The target is a bacterial type III secretion system chaperone, one of a family of proteins that escort other proteins to the export machinery. Its binding site combines an exposed β-strand, a neighbouring loop and a largely hydrophobic patch formed by helices.

Target sequence: MTTNQDAISIVSQALSHLGLQPPNSETESLSITLQDNTVIRIDVVNEGKRVCLWNEFMPWPDPEVEATVLENLLRLHALGTATDGASFAAKRETGSIIVFKSFPTAHLTADWLTEELESLVDLIFKAREVAATGRLNGADGSTDTDLADLSSLV

Starting design, a 69-residue minibinder: SRISDFLKRLGIVAVIPQFGDHEVAVPVNATAEELEENRREVLEEMKDEPPEVIERVRRYFEEAIAAAQ

The predicted pose of the binder on its target:
Amino acid sequence: MTTNQDAISIVSQALSHLGLQPPNSETESLSITLQDNTVIRIDVVNEGKRVCLWNEFMPWPDPEVEATVLENLLRLHALGTATDGASFAAKRETGSIIVFKSFPTAHLTADWLTEELESLVDLIFKAREVAATGRLNGADGSTDTDLADLSSLV
Amino acid sequence: SRISDFLKRLGIVAVIPQFGDHEVAVPVNATAEELEENRREVLEEMKDEPPEVIERVRRYFEEAIAAAQ
């Protein structure tokens, strides 16, 4: 069994455990949709050596708020503790900021992947809340405790 | 059930497998009857796609409908 097949099997088991229709051998890529139209993509990458869960988190910010948004996301991302191991990145191809988790296939289980999917969804909603409630509103020099609060949640 | 609570809490409504450049949305908890209706709609949308892509989607639905019995 190839490494790609191992990764696909783990993904299929996770989806089946959740009562979701698993992919078959002819499925080329996969995503799930939440009721608010959030799309979580599930990719098998690096020749099956890694599984990646990711979301197109937001479009690249407008120039007037760009520095503030990027700084807030970098502060949230620090050491991965507030994000439970998730990362923010630029995705130049789509002009967006993405959030993702990546796992080596060798130690991945369906139960672990399911837990990480839940964690990523929870993070997406928290990160949207942070963007909505204060750090963007504080672009004019606010010393507000928003990101400190998120850090303490870890 | 735990699974139902997990889906409801996260708000998951569909899984979207891709075949070629075509994405196929499959609602969570679809019955065999709902899957048959979904298949009909998807294949109508794909009628101008290459036959090999259409056949891959047809096989996917055949497996999904069988599993939902």

The binder's first strand pairs with target Ser29 through Thr33. Its first helix lies against target Leu18, Glu118 and Val121, and its third helix faces the target loop around Gln21. Every change below is in the binder, and each candidate is compared with its parent, the best design so far. All structures and binding effects are computed predictions, not measurements.

## Candidate 1: Phe6→Leu/Tyr60→Thr

Phe6, in the first helix, rests against target Leu18, Thr114 and Glu118, while Tyr60, in the third, meets target Gln21. With Leu and Thr in their places, the design ranks far lower. The model cannot place the binder reliably, so contacts do not reveal which lost aromatic ring matters.

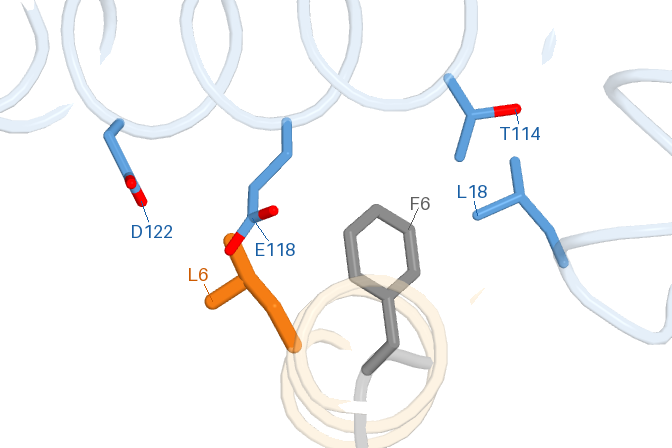
Phe6→Leu, with the old side chain gray, the new one orange, and target Leu18, Thr114, Glu118 and Asp122 blue. In every panel, a dashed line is a polar contact in that particular model; the text follows the consensus of the predictions, so the two can differ.

## Candidate 2: Pro17→Asn/Arg56→Glu

Pro17, in the first strand, touches target Thr27. Arg56, in the third helix, lies against target Glu26 and forms a salt bridge with target Glu28. The candidate is less likely to bind, by the model, and its position on the target is uncertain. Losing proline's rigidity or bringing negative charge to an acidic loop could each be responsible.

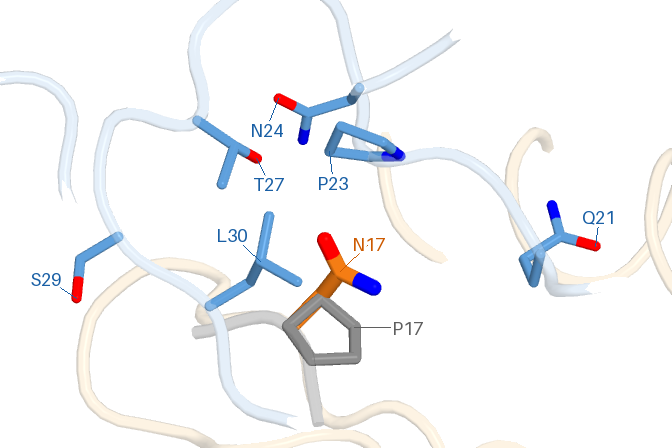
Pro17→Asn near target Pro23, Thr27, Ser29 and Leu30.

## Candidate 3: Phe6→Leu

The ring that contacts target Leu18, Thr114 and Glu118 is now replaced on its own. The modelled interaction gets stronger, and this design becomes the parent. Leu6 retains target Leu18 and Glu118, and binder Val15 gains packing with target Leu20, although binder Glu23 loses its salt bridge to target Arg41. The smaller side chain may let the binder settle better. The result also implicates Tyr60→Thr in the first candidate's decline.

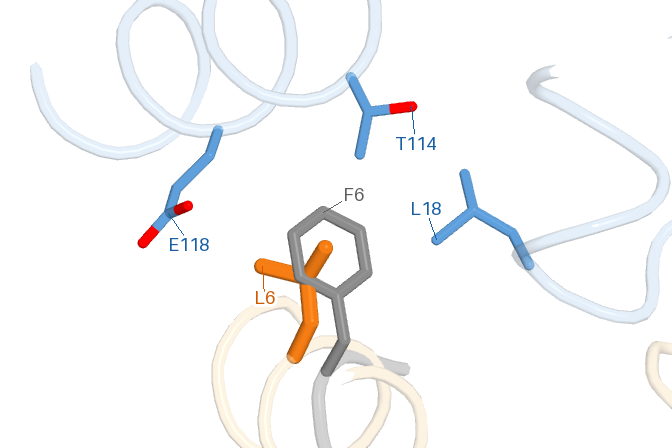
Phe6→Leu beside target Leu18, Thr114 and Glu118.

## Candidate 4: Ile16→Val

Ile16, in the first strand, hydrogen bonds through its backbone to that of target Ser31. Shortening it leaves the ranking about the same, and the parent stays. Val16 makes the same bond, as expected when one β-branched, strand-favoring residue replaces another.

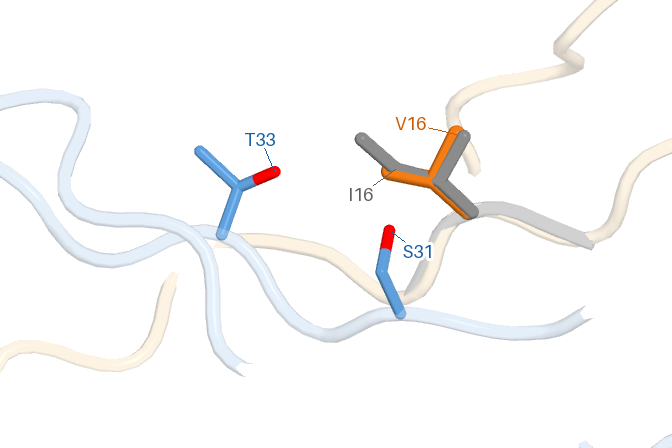
Ile16→Val beside target Ser31 and Thr33.

## Candidate 5: Val15→Leu/Ala64→Val

Val15 projects from the first strand onto target Leu20, Gln21 and Leu30, and Ala64, in the third helix, touches target Gln21. Enlarging both is predicted to stabilize the complex, and both changes are kept. Binder Leu15 reaches the target's own Leu15 as well as its Gln21 and Pro22, while binder Pro17 and Phe19 gain contact with target Pro23. Val64 only grazes target Gln21. Deeper hydrophobic packing at position 15 is a plausible cause, but neither change is tested alone.

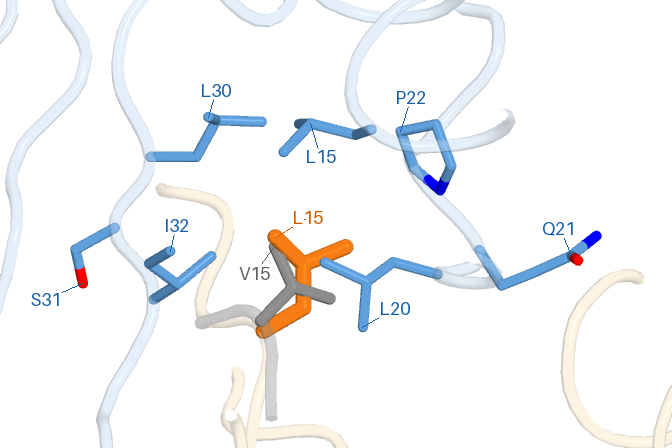
Val15→Leu among target Leu15, Leu20, Gln21, Pro22 and Leu30.

## Candidate 6: Val13→Leu/Ala14→Ile/Pro17→Leu

In the first strand, Val13 and Ala14 pair with the backbone of target Thr33. Val13 also lies along target Thr33, Leu34 and Gln35, and Pro17 now meets target Pro23 and Leu30. This candidate is far inferior by the score. The backbone bonds survive, but Leu13 stops packing against target Thr33, and Leu17 trades target Leu30 for Thr27. The bulkier strand may fit less well, though no single change can be blamed.

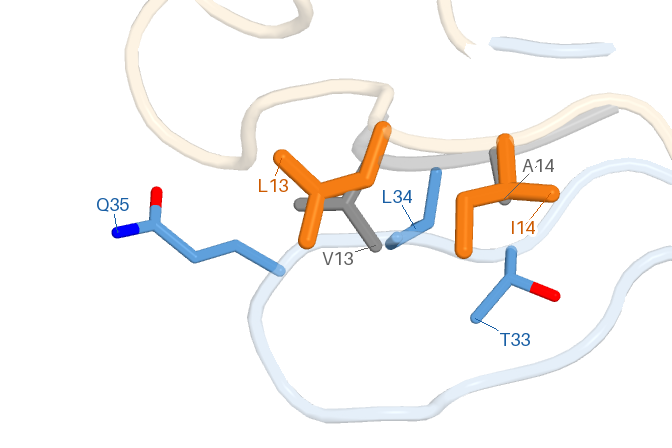
Val13→Leu/Ala14→Ile along target Thr33, Leu34 and Gln35.

## Candidate 7: Ile12→Phe/Glu23→Met

Ile12, in the loop before the first strand, nestles among target Leu20, Ile32 and Leu34. Glu23, in the second strand, has a salt bridge to target Arg41 in this parent. The modelled interaction gets much weaker. Phe12 adds target Leu18 and Leu117 to its contacts, but Met23 cannot form the salt bridge, and binder Arg9 loses its own with target Asp122. Crowding by the ring or the lost charge pairs may outweigh the added packing.

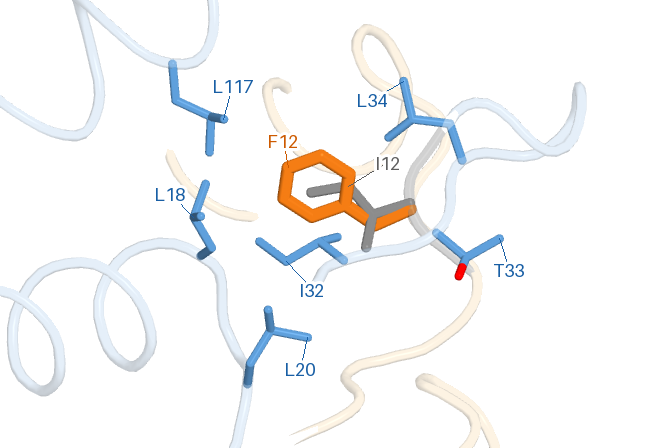
Ile12→Phe among target Leu18, Leu20, Ile32, Leu34 and Leu117.

## Candidate 8: Leu10→Ser/Ala67→Met

Leu10, in the first helix, presses against target Glu118 and Val121, whereas Ala67, in the third, hardly reaches target Gln21. Together the changes are predicted to destabilize the complex. Met67 now rests on target Gln21, but Ser10 gives up both of leucine's partners and merely brushes target Leu34. A small polar residue probably leaves this hydrophobic patch poorly covered.

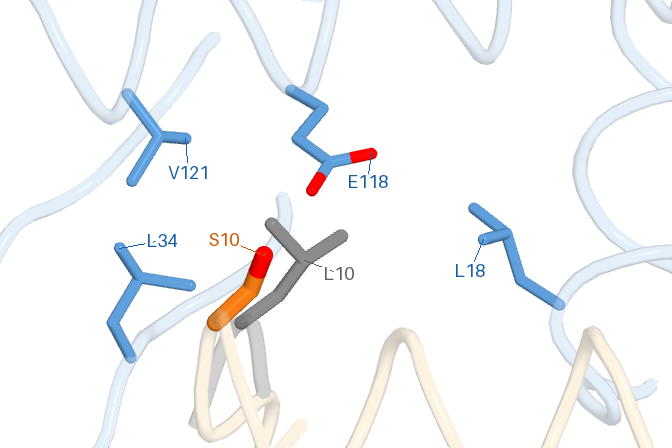
Leu10→Ser near target Leu18, Leu34, Glu118 and Val121.

## Candidate 9: Glu63→Asp/Val64→Met

In the third helix, Glu63 hydrogen bonds to target Asn24, and Val64 skims target Gln21. The candidate ranks lower than its parent. Met64 makes fuller contact with target Gln21, but the shorter Asp63 loses the hydrogen bond, and binder Ile3 leaves target His17 and Leu18. The lost bond or a shift caused by methionine's bulk could explain the decline.

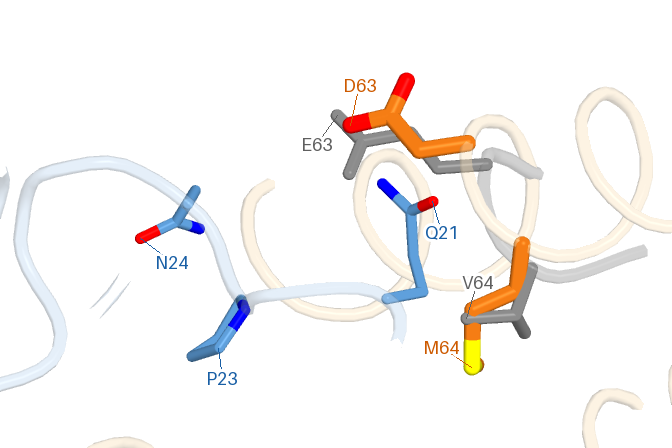
Glu63→Asp/Val64→Met facing target Gln21, Pro23 and Asn24.

## Candidate 10: Leu10→Tyr/Val64→Ala

Leu10, which covers target Glu118 and Val121, becomes aromatic, while Val64, at the edge of target Gln21, reverts to alanine. By the model, this design is much less likely to bind. Tyr10 meets target Val121 and Phe125 and makes a backbone hydrogen bond with target Gln35, yet binder Ile3 and Leu6 both lose target Leu18. The ring may displace the first helix, though the reversion could also contribute.

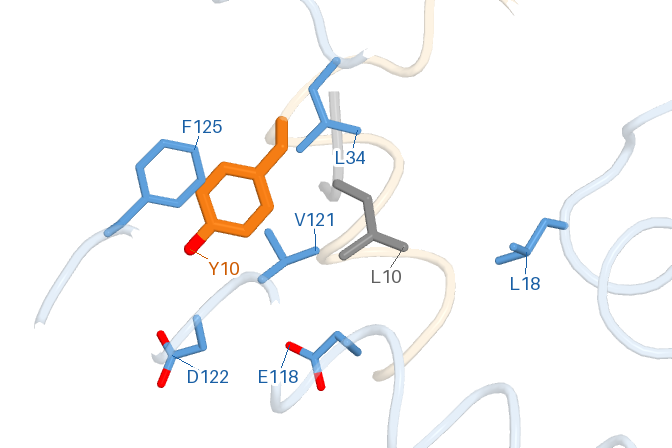
Leu10→Tyr near target Leu18, Glu118, Val121 and Phe125.

## Candidate 11: Ile12→Leu/Glu63→His/Ala67→Gly

Ile12 contacts target Leu20, Ile32 and Leu34, Glu63 bonds to target Asn24, and Ala67 lies just within reach of target Gln21. Changing all three ranks far lower. Leu12 exchanges target Leu34 for Leu18, His63 hydrogen bonds to the backbone of target Pro22, and Gly67 remains peripheral. Isoleucine's particular shape may matter, and glycine may loosen the third helix, but these effects cannot be separated.

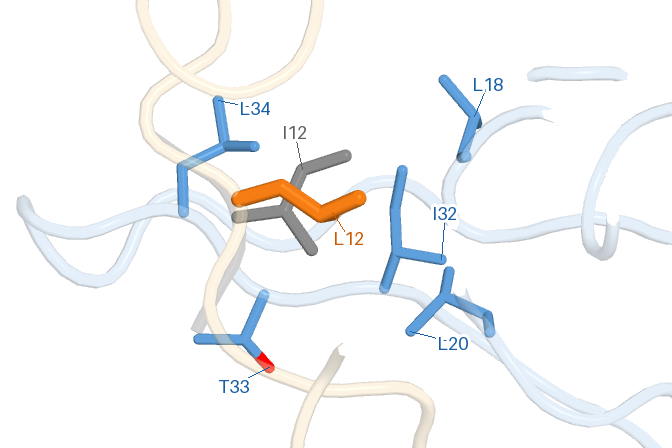
Ile12→Leu among target Leu18, Leu20, Ile32 and Leu34.

## Candidate 12: Leu15→Ala/Glu63→Gly

Binder Leu15 sits against target Leu15, Gln21 and Pro22, and Glu63 supplies the hydrogen bond to target Asn24. Trimming both is predicted to destabilize the complex greatly. Ala15 reaches only target Leu20, Gly63 has no lasting contact, and binder Pro17 and Phe19 withdraw from target Pro23. This fits a need for hydrophobic bulk at position 15, although a helical glycine may add to the cost.

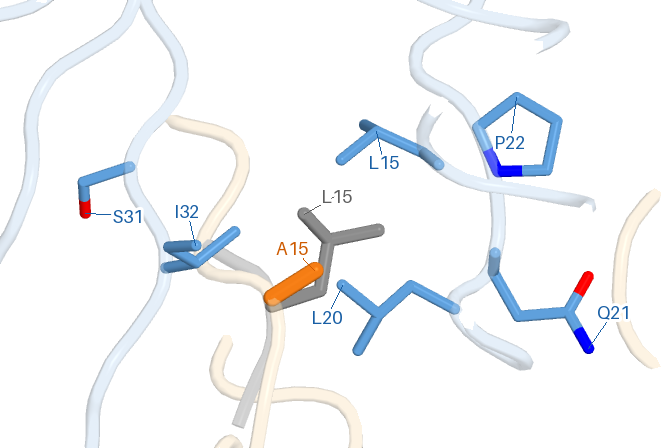
Leu15→Ala near target Leu15, Leu20, Gln21 and Pro22.

## Candidate 13: Ile3→Leu/Leu7→Gly/Ile16→Val

Ile3, in the N-terminal loop, touches target His17 and Leu18. Leu7, in the first helix, meets target Leu20, and Ile16 pairs with target Ser31. The candidate is superior by the score, and all three changes pass into the new parent.

Leu3 takes over the contact with target Leu20, Gly7 scarcely meets the target, and Val16 keeps its backbone bond. Binder Ser4 now hydrogen bonds to the backbone of target His17 and Leu18, although binder Arg9 loses target Asp122. Removing the side chain at position 7 may let the N-terminus approach more closely. Since Ile16→Val alone was neutral in an earlier parent, the other two changes are the likelier contributors.

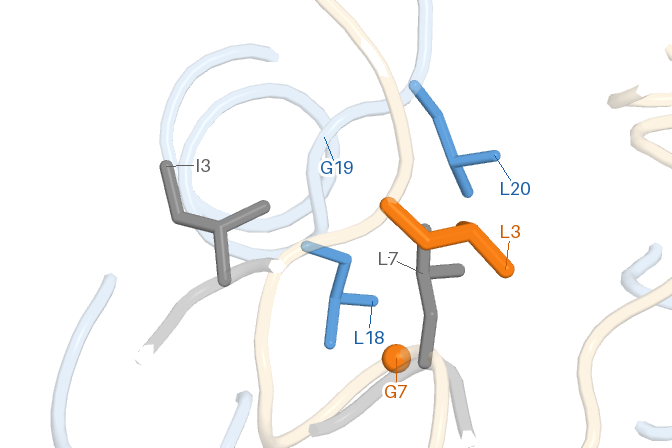
Ile3→Leu/Leu7→Gly beside target Leu18, Gly19 and Leu20, with the old binder superimposed on the new pose.

## Candidate 14: Glu52→Ala/Glu63→Arg

Both glutamates belong to the third helix. Glu52 has no persistent partner on the target, and Glu63 now leans on target Gln21. The modelled interaction is essentially unchanged, so the parent is retained. Ala52 stays out of contact, and Arg63 hydrogen bonds to the backbone of target Pro22. Neither negative charge appears essential in this parent.

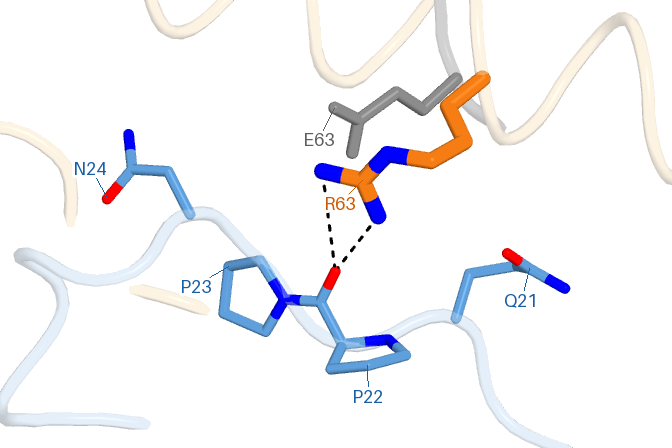
Glu63→Arg beside target Gln21, Pro22, Pro23 and Asn24.

## Candidate 15: Val64→His

In the current parent, Val64 is seated against target Gln21. With histidine there, the modelled interaction gets weaker. His64 still contacts that glutamine, but binder Tyr60 loses its packing against target Gln21 and Pro22. The larger, more polar ring probably disturbs the tyrosine one helical turn away.

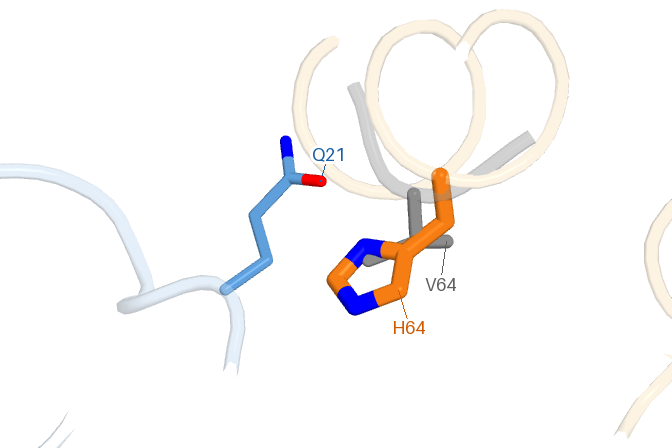
Val64→His next to target Gln21.

## Candidate 16: Arg56→Ala

Arg56 lies across target Asn24 and Glu26 and forms a salt bridge with the latter. The alanine variant ranks about level with the parent and is not adopted. Ala56 keeps only a glancing contact with target Asn24, so the salt bridge seems to add little, perhaps because water competes for it. The decline with Pro17→Asn/Arg56→Glu may therefore reflect Asn17 or the added negative charge more than the missing arginine.

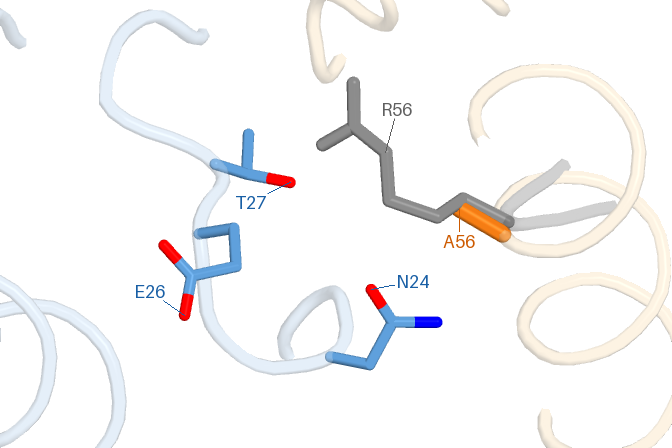
Arg56→Ala near target Asn24, Glu26 and Thr27.

## What the target wants from a binder

The best design is candidate 13, which carries Ile3→Leu/Phe6→Leu/Leu7→Gly/Val15→Leu/Ile16→Val/Ala64→Val. It ranks far higher than the starting design, and its interface is predicted with confidence.

Final sequence: SRLSDLGKRLGIVALVPQFGDHEVAVPVNATAEELEENRREVLEEMKDEPPEVIERVRRYFEEVIAAAQ

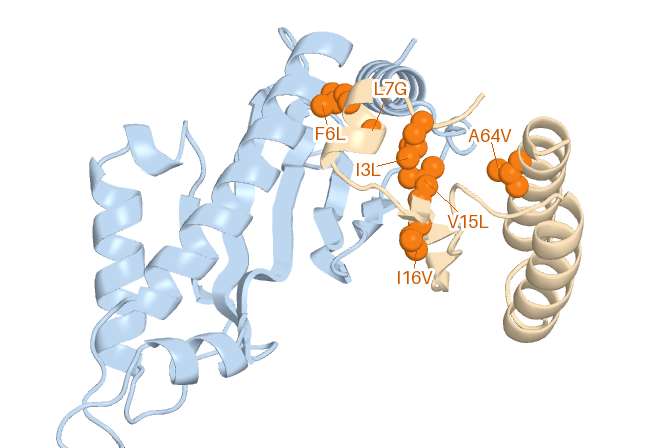
The final complex, with the target pale blue, the binder pale orange and side chains that differ from the start as orange spheres.

The predictions favor a binder whose residues 11 to 18 run along target Ser29 to Gln35, joined by backbone hydrogen bonds and flanked by aliphatic side chains. Binder Leu6, Leu10 and Ile12 cover the patch around target Leu18, Ile32 and Val121, and binder Leu15 reaches target Leu15 and Leu20. At the binder's N-terminus, Leu3 with Gly7 is favored, alongside a Ser4 that bonds to the target backbone. Against the target's Gln21 loop, the preferred arrangement is an aromatic Tyr60 beside a compact Val64.

The binder's charges at positions 52, 56 and 63 appear dispensable in the final design, and position 16 accepts Ile or Val. The predictions argue most directly against His64 and, by comparison between candidates, Thr60. On the less certain evidence of combined changes, they also disfavor aromatic rings at binder positions 10 and 12, small residues at 10 and 15, and replacing Pro17 or enlarging Val13 and Ala14.